# Side-chain replacements in an antibody against a DUF1857 protein

The target is a DUF1857 domain-containing protein from Streptomycetaceae: MRTISATVPVNEPGRPDEVHLDRDDVWAGLLDKAQNAVPYVAGMQECTVVERRPDGLVREVVIHGERIREEVVFHPKRRVTFSRHDERATWLIHNDIAEDENGLTLTFSATMEIEEGEEGDGQAARVRVGYLEALRTTLARTRENVAAGSMVSVG

The starting binder is an antibody Fv: VH: EVQLVESGGSVVQPGRALRLSCAASGIKFRKYRMYWVRQAPGKGLEWLGYINGVDGTAYYADSVKGRFTISRDNSKNTLYLQMNSLRIEDTAVYYCAKDLFQSPDFPLLIGVWGQGTTVTVSS VL: QSVLTQPRSVSGSPGQSVTISCTGTSSNNFGKNDVSWYQQHPGKAPKFMIYDGKKRPSGVPDRFSGSKSGNTASLIISGLQAEDEADYYCSSNVNSNTMVFGGGTQLTVL

The two are predicted to dock like this:
Amino acid sequence: MRTISATVPVNEPGRPDEVHLDRDDVWAGLLDKAQNAVPYVAGMQECTVVERRPDGLVREVVIHGERIREEVVFHPKRRVTFSRHDERATWLIHNDIAEDENGLTLTFSATMEIEEGEEGDGQAARVRVGYLEALRTTLARTRENVAAGSMVSVG
Amino acid sequence: EVQLVESGGSVVQPGRALRLSCAASGIKFRKYRMYWVRQAPGKGLEWLGYINGVDGTAYYADSVKGRFTISRDNSKNTLYLQMNSLRIEDTAVYYCAKDLFQSPDFPLLIGVWGQGTTVTVSS
Amino acid sequence: QSVLTQPRSVSGSPGQSVTISCTGTSSNNFGKNDVSWYQQHPGKAPKFMIYDGKKRPSGVPDRFSGSKSGNTASLIISGLQAEDEADYYCSSNVNSNTMVFGGGTQLTVL
């Protein structure tokens, strides 16, 4: 079992024209991603919530032609956990909101069975690159949603 | 190490059916998407389709959809290509191939190839 | 009917560099899709050379490299050697469950 993660700052200091996101904004983005993942995840074709729970949900997704059932647990304004209960290598994913000395951060991580050696190292590297892209997409869509809400509340 | 060995290629007449097999070794077969690719004499590579690991759902190129069926038997570590209503233009070397990665979260990516088996469709 | 366009052939002398291009259509935007490259010697199976536009699998010499700019990916072979004479194919995803190969490029050394 290896844990692979990627972290980005929520608000880049060199981008004064970007909409500033607070923790509530980022949390709303993560909740939308959990329930409506198609715009956020490359290769995802369908995302359907099949059960709602007080602290989470169960969803069925179709990604790269495969149907997968995921349990989702919410830790409000801190973490979303996704788990898959099947024979595949990836079966625990976290989306974490945290802070460092420069402000809010967002981390995506996966815990999965990866073989030792170069093939496994290549897989781990590709997971990390994919997460960097997913993090940027999630923040970009969250900014779009916040901007749209700002437009609506003009008055 | 990973090995993919195709078999079942032969000379057949148009309109006939043929089943190809691909025996996999050195991998946890059920974890990987598996592919069929063909190459007609003097031509380029043509992707035919793939099949998912555990759920076994298959997807096809438009050129073979409806005539070809991809299946797998995870208990035998074997991939199959059933080819029906064969045409002269189906003459090719047929390769099986393994996805580079074992997660459906990644785009399709062929990593390991077999050596191919030859199908000739001739009157 | 490939949606990925490669030159029919390229040539170079030993020790030189050559570049093989792979251009998508507007519907095949390489800004979002991975590009991979395969080498095929006559009578042999294809060999996986480059993935994610520029990464090399184990056993591929570092004189092979890849790049991407806009809707064009490139395979670059520096320090050209006789054994590099082969056909080269690019590949990419068309959508979430379909992929395609380019038409192939024949590399002639000398």

The site on the target includes a loop at H64 and G65, its flanking strand residues I63 and E66 to I68, and a helical stretch carrying E118, E119, Q123, R126 and V127. Target G43, Q45, R84, E87, R88, W91 and M112 to E115 also line the site. At the start, the heavy-chain loop CDR-H2 hydrogen-bonds to the backbone of target H64 and G65, while CDR-H3 reaches both the strands and the helix. Light-chain residues meet the helix and the patch around target Q45.

Numbering is sequential along each chain and follows no antibody scheme. All structures and binding effects described here are inferred by computation, not observed in experiments.

## Heavy-chain Q to G at position 102 and P to M at position 104

This variant ranks lower than the starting design, which is kept. Heavy-chain Q102 hydrogen-bonds to target Q123 and the E113 backbone, while heavy-chain P104 rests against target E66, I68 and R88. The variant cannot be placed reliably on the target, so its contacts are unknown. Adding glycine and removing proline may both loosen CDR-H3, but their effects cannot be separated.

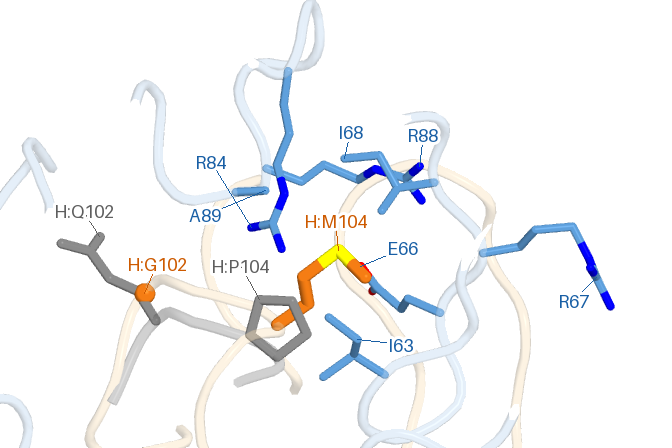
Heavy-chain Q to G at position 102 and P to M at position 104, with old side chains in gray, new in orange, and target residues including E66, I68 and R88 in blue. In every panel, a dashed line is a polar contact in that particular model; the text goes by what most predictions agree on, which may be fewer bonds.

## Heavy-chain Y to R at position 32

With this replacement the design ranks lower, and Y32 stays. The tyrosine, in CDR-H1, only grazes target E119. An arginine might be expected to pair with that acid, but no dependable model of the complex emerges, and the contacts leave the result unexplained.

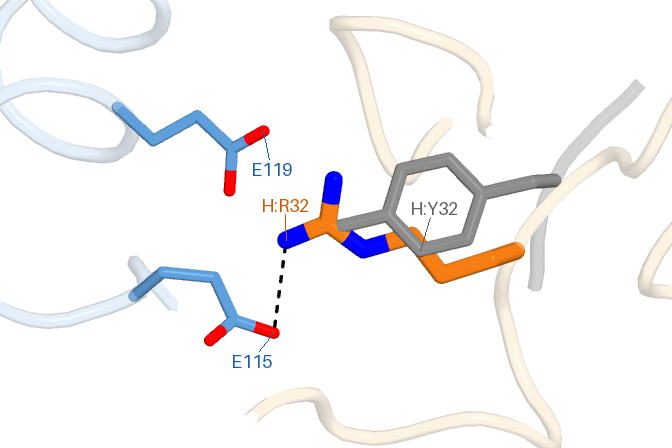
Heavy-chain Y to R at position 32, with target E115 and E119.

## Heavy-chain F to Y at position 101 and F to L at position 106

The variant ranks far higher and becomes the best design so far. Heavy-chain Y101 lies against target Q123 and R126, as the phenylalanine does. Heavy-chain L106 keeps the backbone hydrogen bond to target H64 and the packing against R126 and V127, and also reaches Q123.

Their CDR-H3 neighbors gain too: heavy-chain L100 meets target E119, and the backbones of heavy-chain Q102 and S103 hydrogen-bond to target Q123. The loop appears to settle more closely on the helix, though neither replacement can be credited alone.

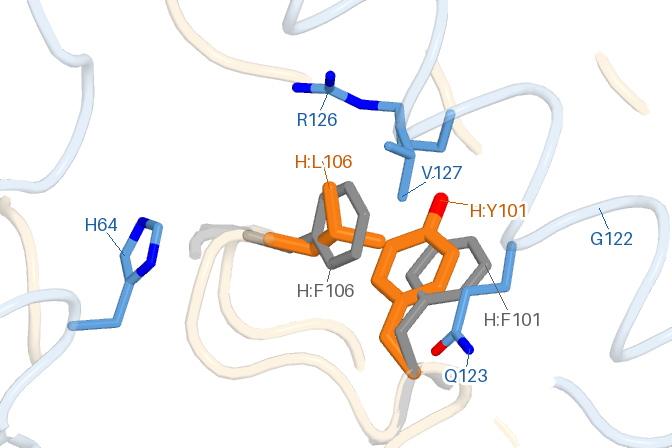
Heavy-chain F to Y at position 101 and F to L at position 106, with target H64, Q123, R126 and V127.

## Heavy-chain L to K at position 100 and light-chain S to L at position 96

This pair ranks lower than the best design so far and is dropped. Where heavy-chain L100 simply touches target E119, K100 forms a salt bridge, but heavy-chain K98 loses its own bridge to that glutamate. The new charge thus seems to displace an existing partner. In CDR-L3, light-chain L96 still covers target G43, Q45 and H64, without the serine's hydrogen bond to the G43 backbone. Heavy-chain D105 also loses its packing against target I63. Either replacement could be responsible.

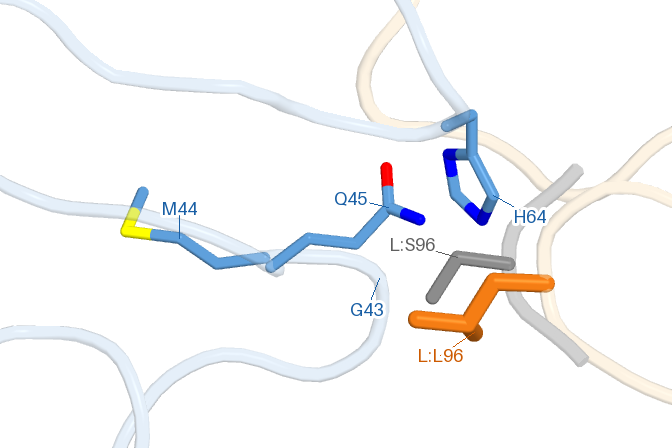
Light-chain S to L at position 96, with target G43, Q45 and H64.

## Heavy-chain N to S at position 52 and Y to F at position 101

Together these replacements rank far lower, and neither is kept. In CDR-H2, heavy-chain N52 hydrogen-bonds to the target G65 backbone and leans on E66, whereas the shorter serine bonds to E66. Heavy-chain F101 lacks the tyrosine hydroxyl and touches target E119 and G122 as well as Q123 and R126.

Among other shifts, heavy-chain R33 gains a salt bridge to target E66, heavy-chain K98 and L100 lose their hold on target E119, and heavy-chain Y32 loses a hydrogen bond to target E115. The losses may outweigh the gains, but cannot be assigned to one position.

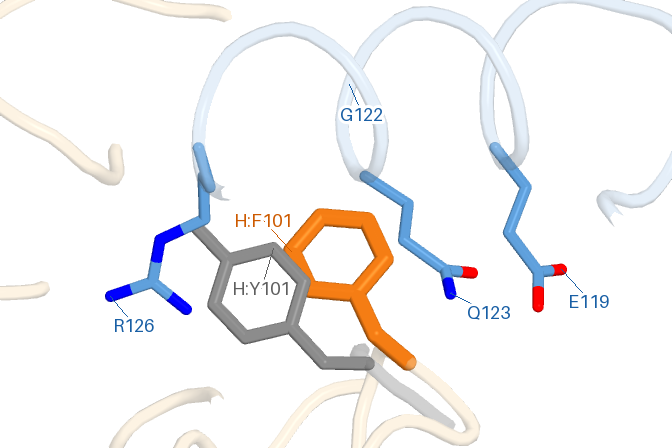
Heavy-chain Y to F at position 101, with target E119, G122, Q123 and R126.

## Heavy-chain N to Y at position 52 and Y to T at position 59

The variant ranks about level with the best design so far and is not adopted. Heavy-chain Y52 stays against target E66, while heavy-chain T59, much shorter than the tyrosine it replaces, makes no lasting contact. Both positions give up hydrogen bonds to the target G65 backbone, and light-chain N97 gains contact with target H64. Those bonds seem either dispensable or compensated here.

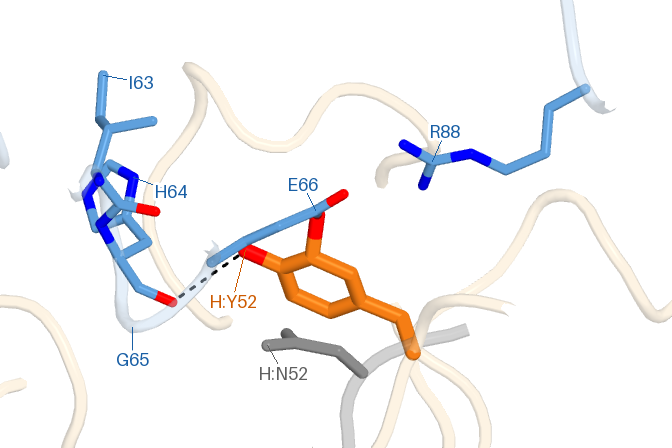
Heavy-chain N to Y at position 52, with target H64, G65, E66 and R88.

## Heavy-chain R to I at position 33 and S to T at position 103

This combination ranks far lower and is discarded. Heavy-chain R33 only skims target H64, and heavy-chain S103 bonds to target Q123 through its backbone, which threonine could in principle also do. The variant has no reliable placement on the target, so the contacts cannot say whether the lost charge or the added branching is to blame.

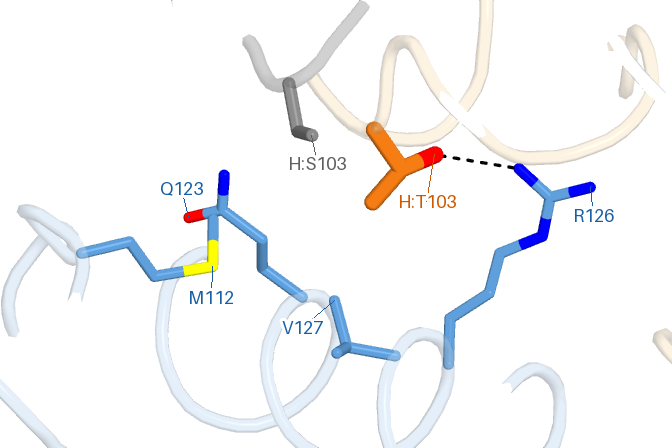
Heavy-chain S to T at position 103, with target M112, Q123, R126 and V127.

## Heavy-chain D to W at position 55

The ranking is essentially unchanged, so D55 remains. This CDR-H2 aspartate only brushes target E66 and R67, while the tryptophan hydrogen-bonds to the R67 backbone. The position appears to have room for a large ring without profiting from it.

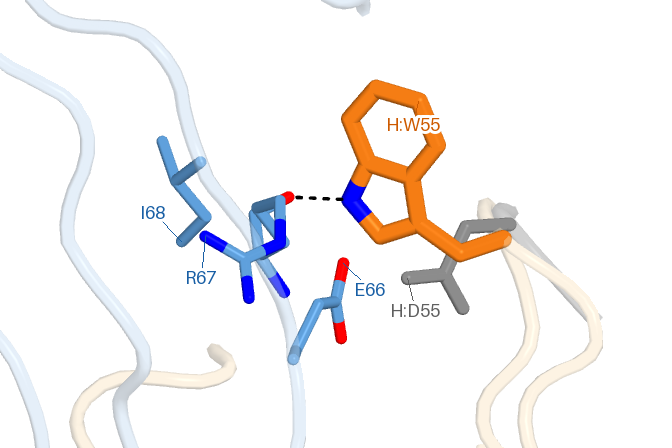
Heavy-chain D to W at position 55, with target E66, R67 and I68.

## Heavy-chain N to G at position 52 and Y to L at position 101

The design ranks lower with these replacements, and both are dropped. Heavy-chain G52 has no side chain to bond to the target G65 backbone and scarcely reaches E66. Heavy-chain L101 meets target Q123 and R126 as the tyrosine does, but heavy-chain S103 loses its backbone bond to target Q123. Leucine may seat the loop less well than tyrosine, although the glycine could also account for the decline.

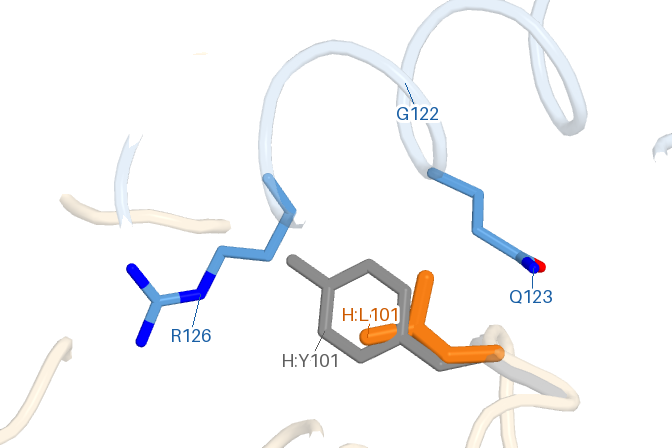
Heavy-chain Y to L at position 101, with target G122, Q123 and R126.

## Heavy-chain Y to F at position 59

This variant ranks about the same, and the tyrosine is retained. Heavy-chain F59 still rests on target G65 but has no hydroxyl to bond to its backbone. Heavy-chain K31 and P104 also lose their packing against target R88. Since only the hydroxyl is removed, its hydrogen bond appears to contribute little.

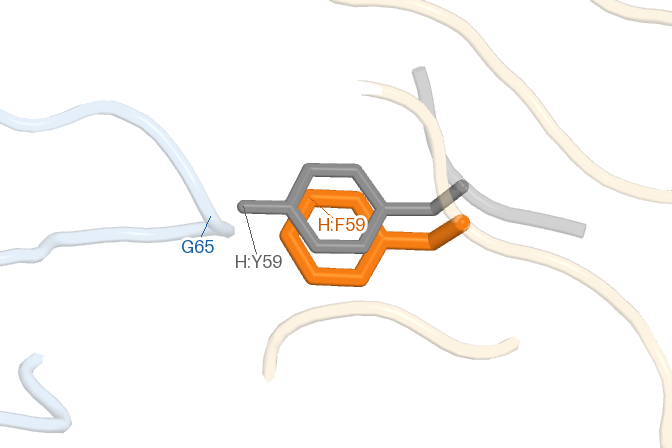
Heavy-chain Y to F at position 59, with target G65.

## Heavy-chain Q to F at position 102 and light-chain S to P at position 96

The pair ranks higher and is carried forward as the best design so far. Heavy-chain F102 gives up the glutamine's bond to the target E113 backbone, keeps its own backbone bond to target Q123, and lies against target R88 and Q123. Light-chain P96 covers target G43, Q45 and H64 without the serine's hydrogen bond.

Heavy-chain K31 also loses its salt bridge to target E113, and heavy-chain Y32 its bond to target E115. Aromatic packing or a stiffer CDR-L3 may more than repay these polar losses, but the two cannot be told apart.

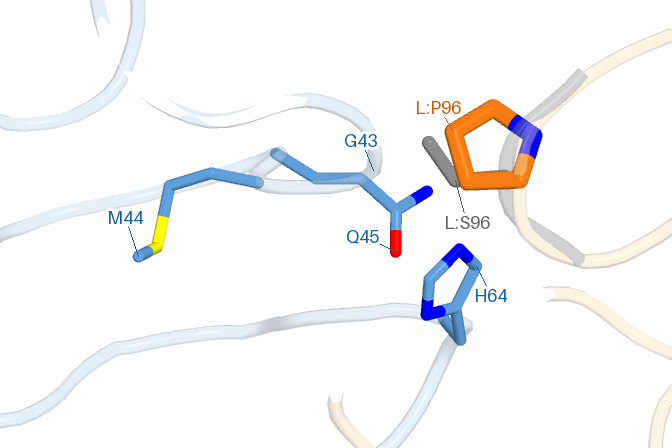
Light-chain S to P at position 96, with target G43, Q45 and H64.

## Heavy-chain R to Y at position 33

The variant ranks far lower, so R33 stays. Unlike the arginine, which hardly meets target H64, the tyrosine presses against it and hydrogen-bonds to target E66. Other contacts rearrange: heavy-chain N52 shifts its bond from the target G65 backbone to that of H64, heavy-chain D55 loses a bond to the target R67 backbone, and heavy-chain F102 no longer rests on target Q123. Both variants lacking R33 fall sharply, suggesting that its charge or its support of nearby loops matters more than direct contact.

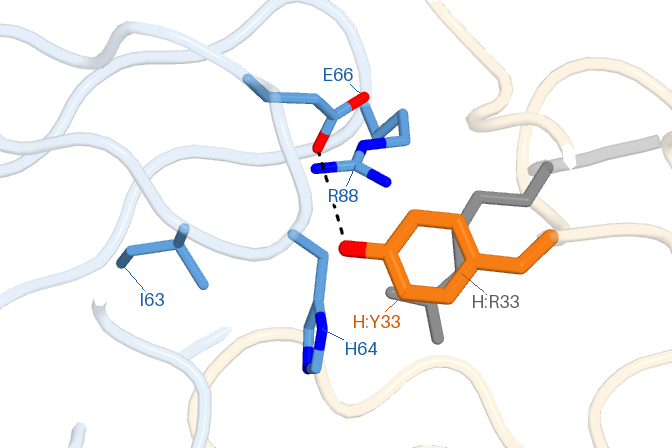
Heavy-chain R to Y at position 33, with target I63, H64, E66 and R88.

## Heavy-chain L to Q at position 100 and light-chain D to Y at position 34

These replacements leave the ranking about level and are not kept. Heavy-chain Q100 makes less contact with target E119 than the leucine does. In CDR-L1, light-chain Y34 trades the aspartate's salt bridge with target R126 for packing against it. Elsewhere, heavy-chain Y32, F102 and P104 gain contacts with target E115, W91 and E66, respectively. Gains and losses seem to balance.

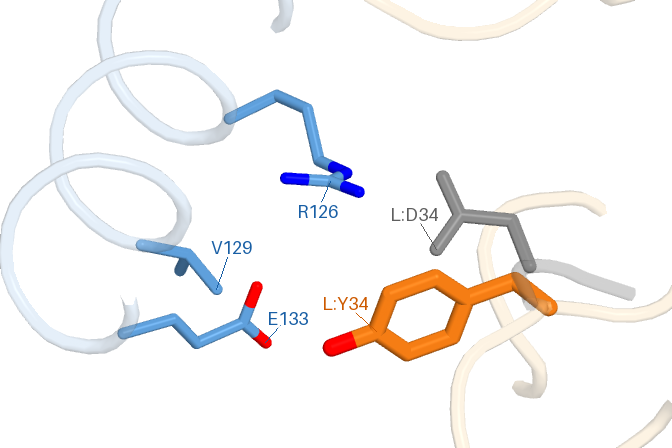
Light-chain D to Y at position 34, with target R126, V129 and E133.

## Heavy-chain S to I at position 103

With isoleucine the design ranks higher and becomes the best design so far. Heavy-chain I103 preserves the serine's backbone bond to target Q123 and adds packing against target M112, I114, Q123 and V127. Filling this largely nonpolar patch probably explains the gain. Threonine is smaller and more polar, but its earlier decline comes with the loss of heavy-chain R33 and says little about position 103 alone.

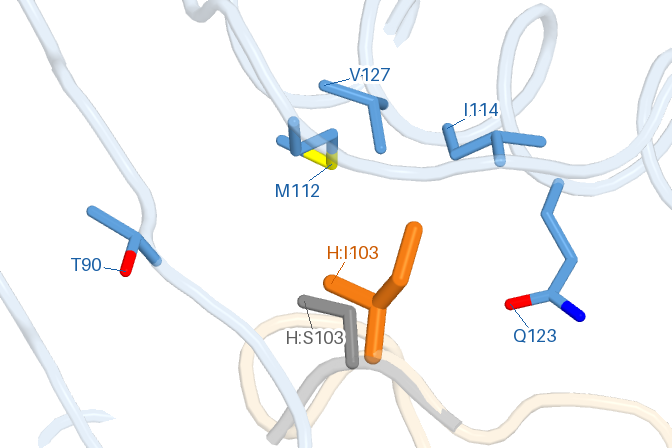
Heavy-chain S to I at position 103, with target M112, I114, Q123 and V127.

## Heavy-chain D to Q at position 105

This variant ranks lower, and the aspartate is kept. Heavy-chain D105 forms a salt bridge with target R84, which neutral glutamine cannot. Heavy-chain Q105 bonds through its backbone to target H64, heavy-chain I103 reaches target W91, and light-chain D52 pairs with target R126, while light-chain S58 loses a backbone bond to target E118. The new contacts apparently do not make up for the lost charge pair.

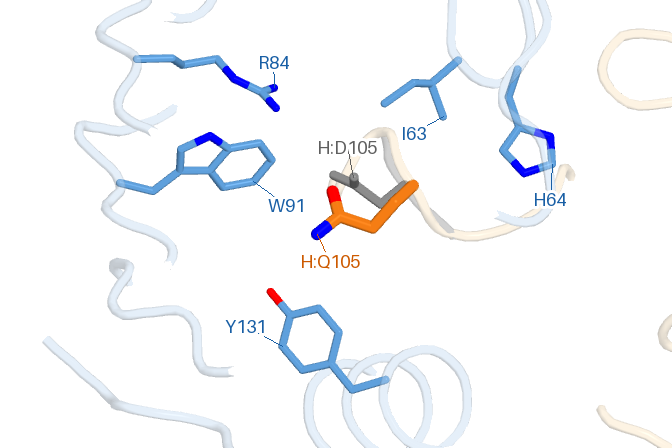
Heavy-chain D to Q at position 105, with target H64, R84 and W91.

## The resulting design and the target's preferences

The best design overall ranks far higher than the start and has a confidently predicted interface. It carries heavy-chain Y101, F102, I103 and L106 and light-chain P96.

Its sequence is: VH: EVQLVESGGSVVQPGRALRLSCAASGIKFRKYRMYWVRQAPGKGLEWLGYINGVDGTAYYADSVKGRFTISRDNSKNTLYLQMNSLRIEDTAVYYCAKDLYFIPDLPLLIGVWGQGTTVTVSS VL: QSVLTQPRSVSGSPGQSVTISCTGTSSNNFGKNDVSWYQQHPGKAPKFMIYDGKKRPSGVPDRFSGSKSGNTASLIISGLQAEDEADYYCSSNVNPNTMVFGGGTQLTVL

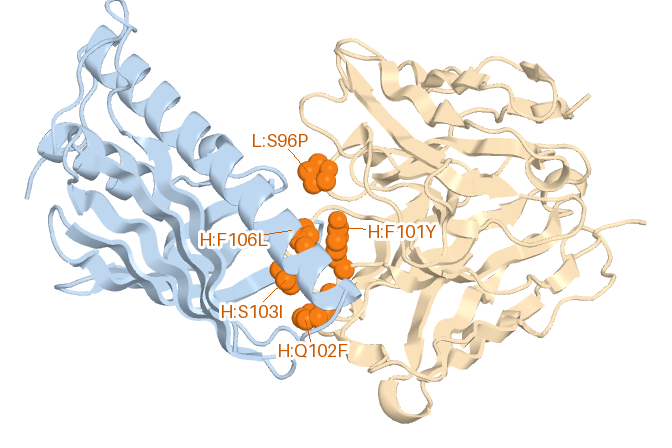
The whole final complex, with the target in pale blue, the binder in pale orange and the replaced side chains as orange spheres.

The predictions favor an interface carried by heavy-chain positions 101 to 106. The clearest preferences, each from a single replacement, are nonpolar isoleucine at 103, against target M112, I114 and V127, and an acid at 105, opposite target R84. Paired replacements support tyrosine at 101, phenylalanine at 102 and leucine at 106, gathered around target Q123, along with prolines at heavy-chain 104 and light-chain 96.

Heavy-chain positions 55 and 59 appear tolerant, and one hydrogen bond more or less there changes little. The predictions argue against replacing heavy-chain R33, putting arginine at heavy-chain 32 or neutralizing heavy-chain D105. With less certainty, they also disfavor glycine at heavy-chain 102, very small residues at heavy-chain 52, and a second lysine competing with heavy-chain K98 for target E119.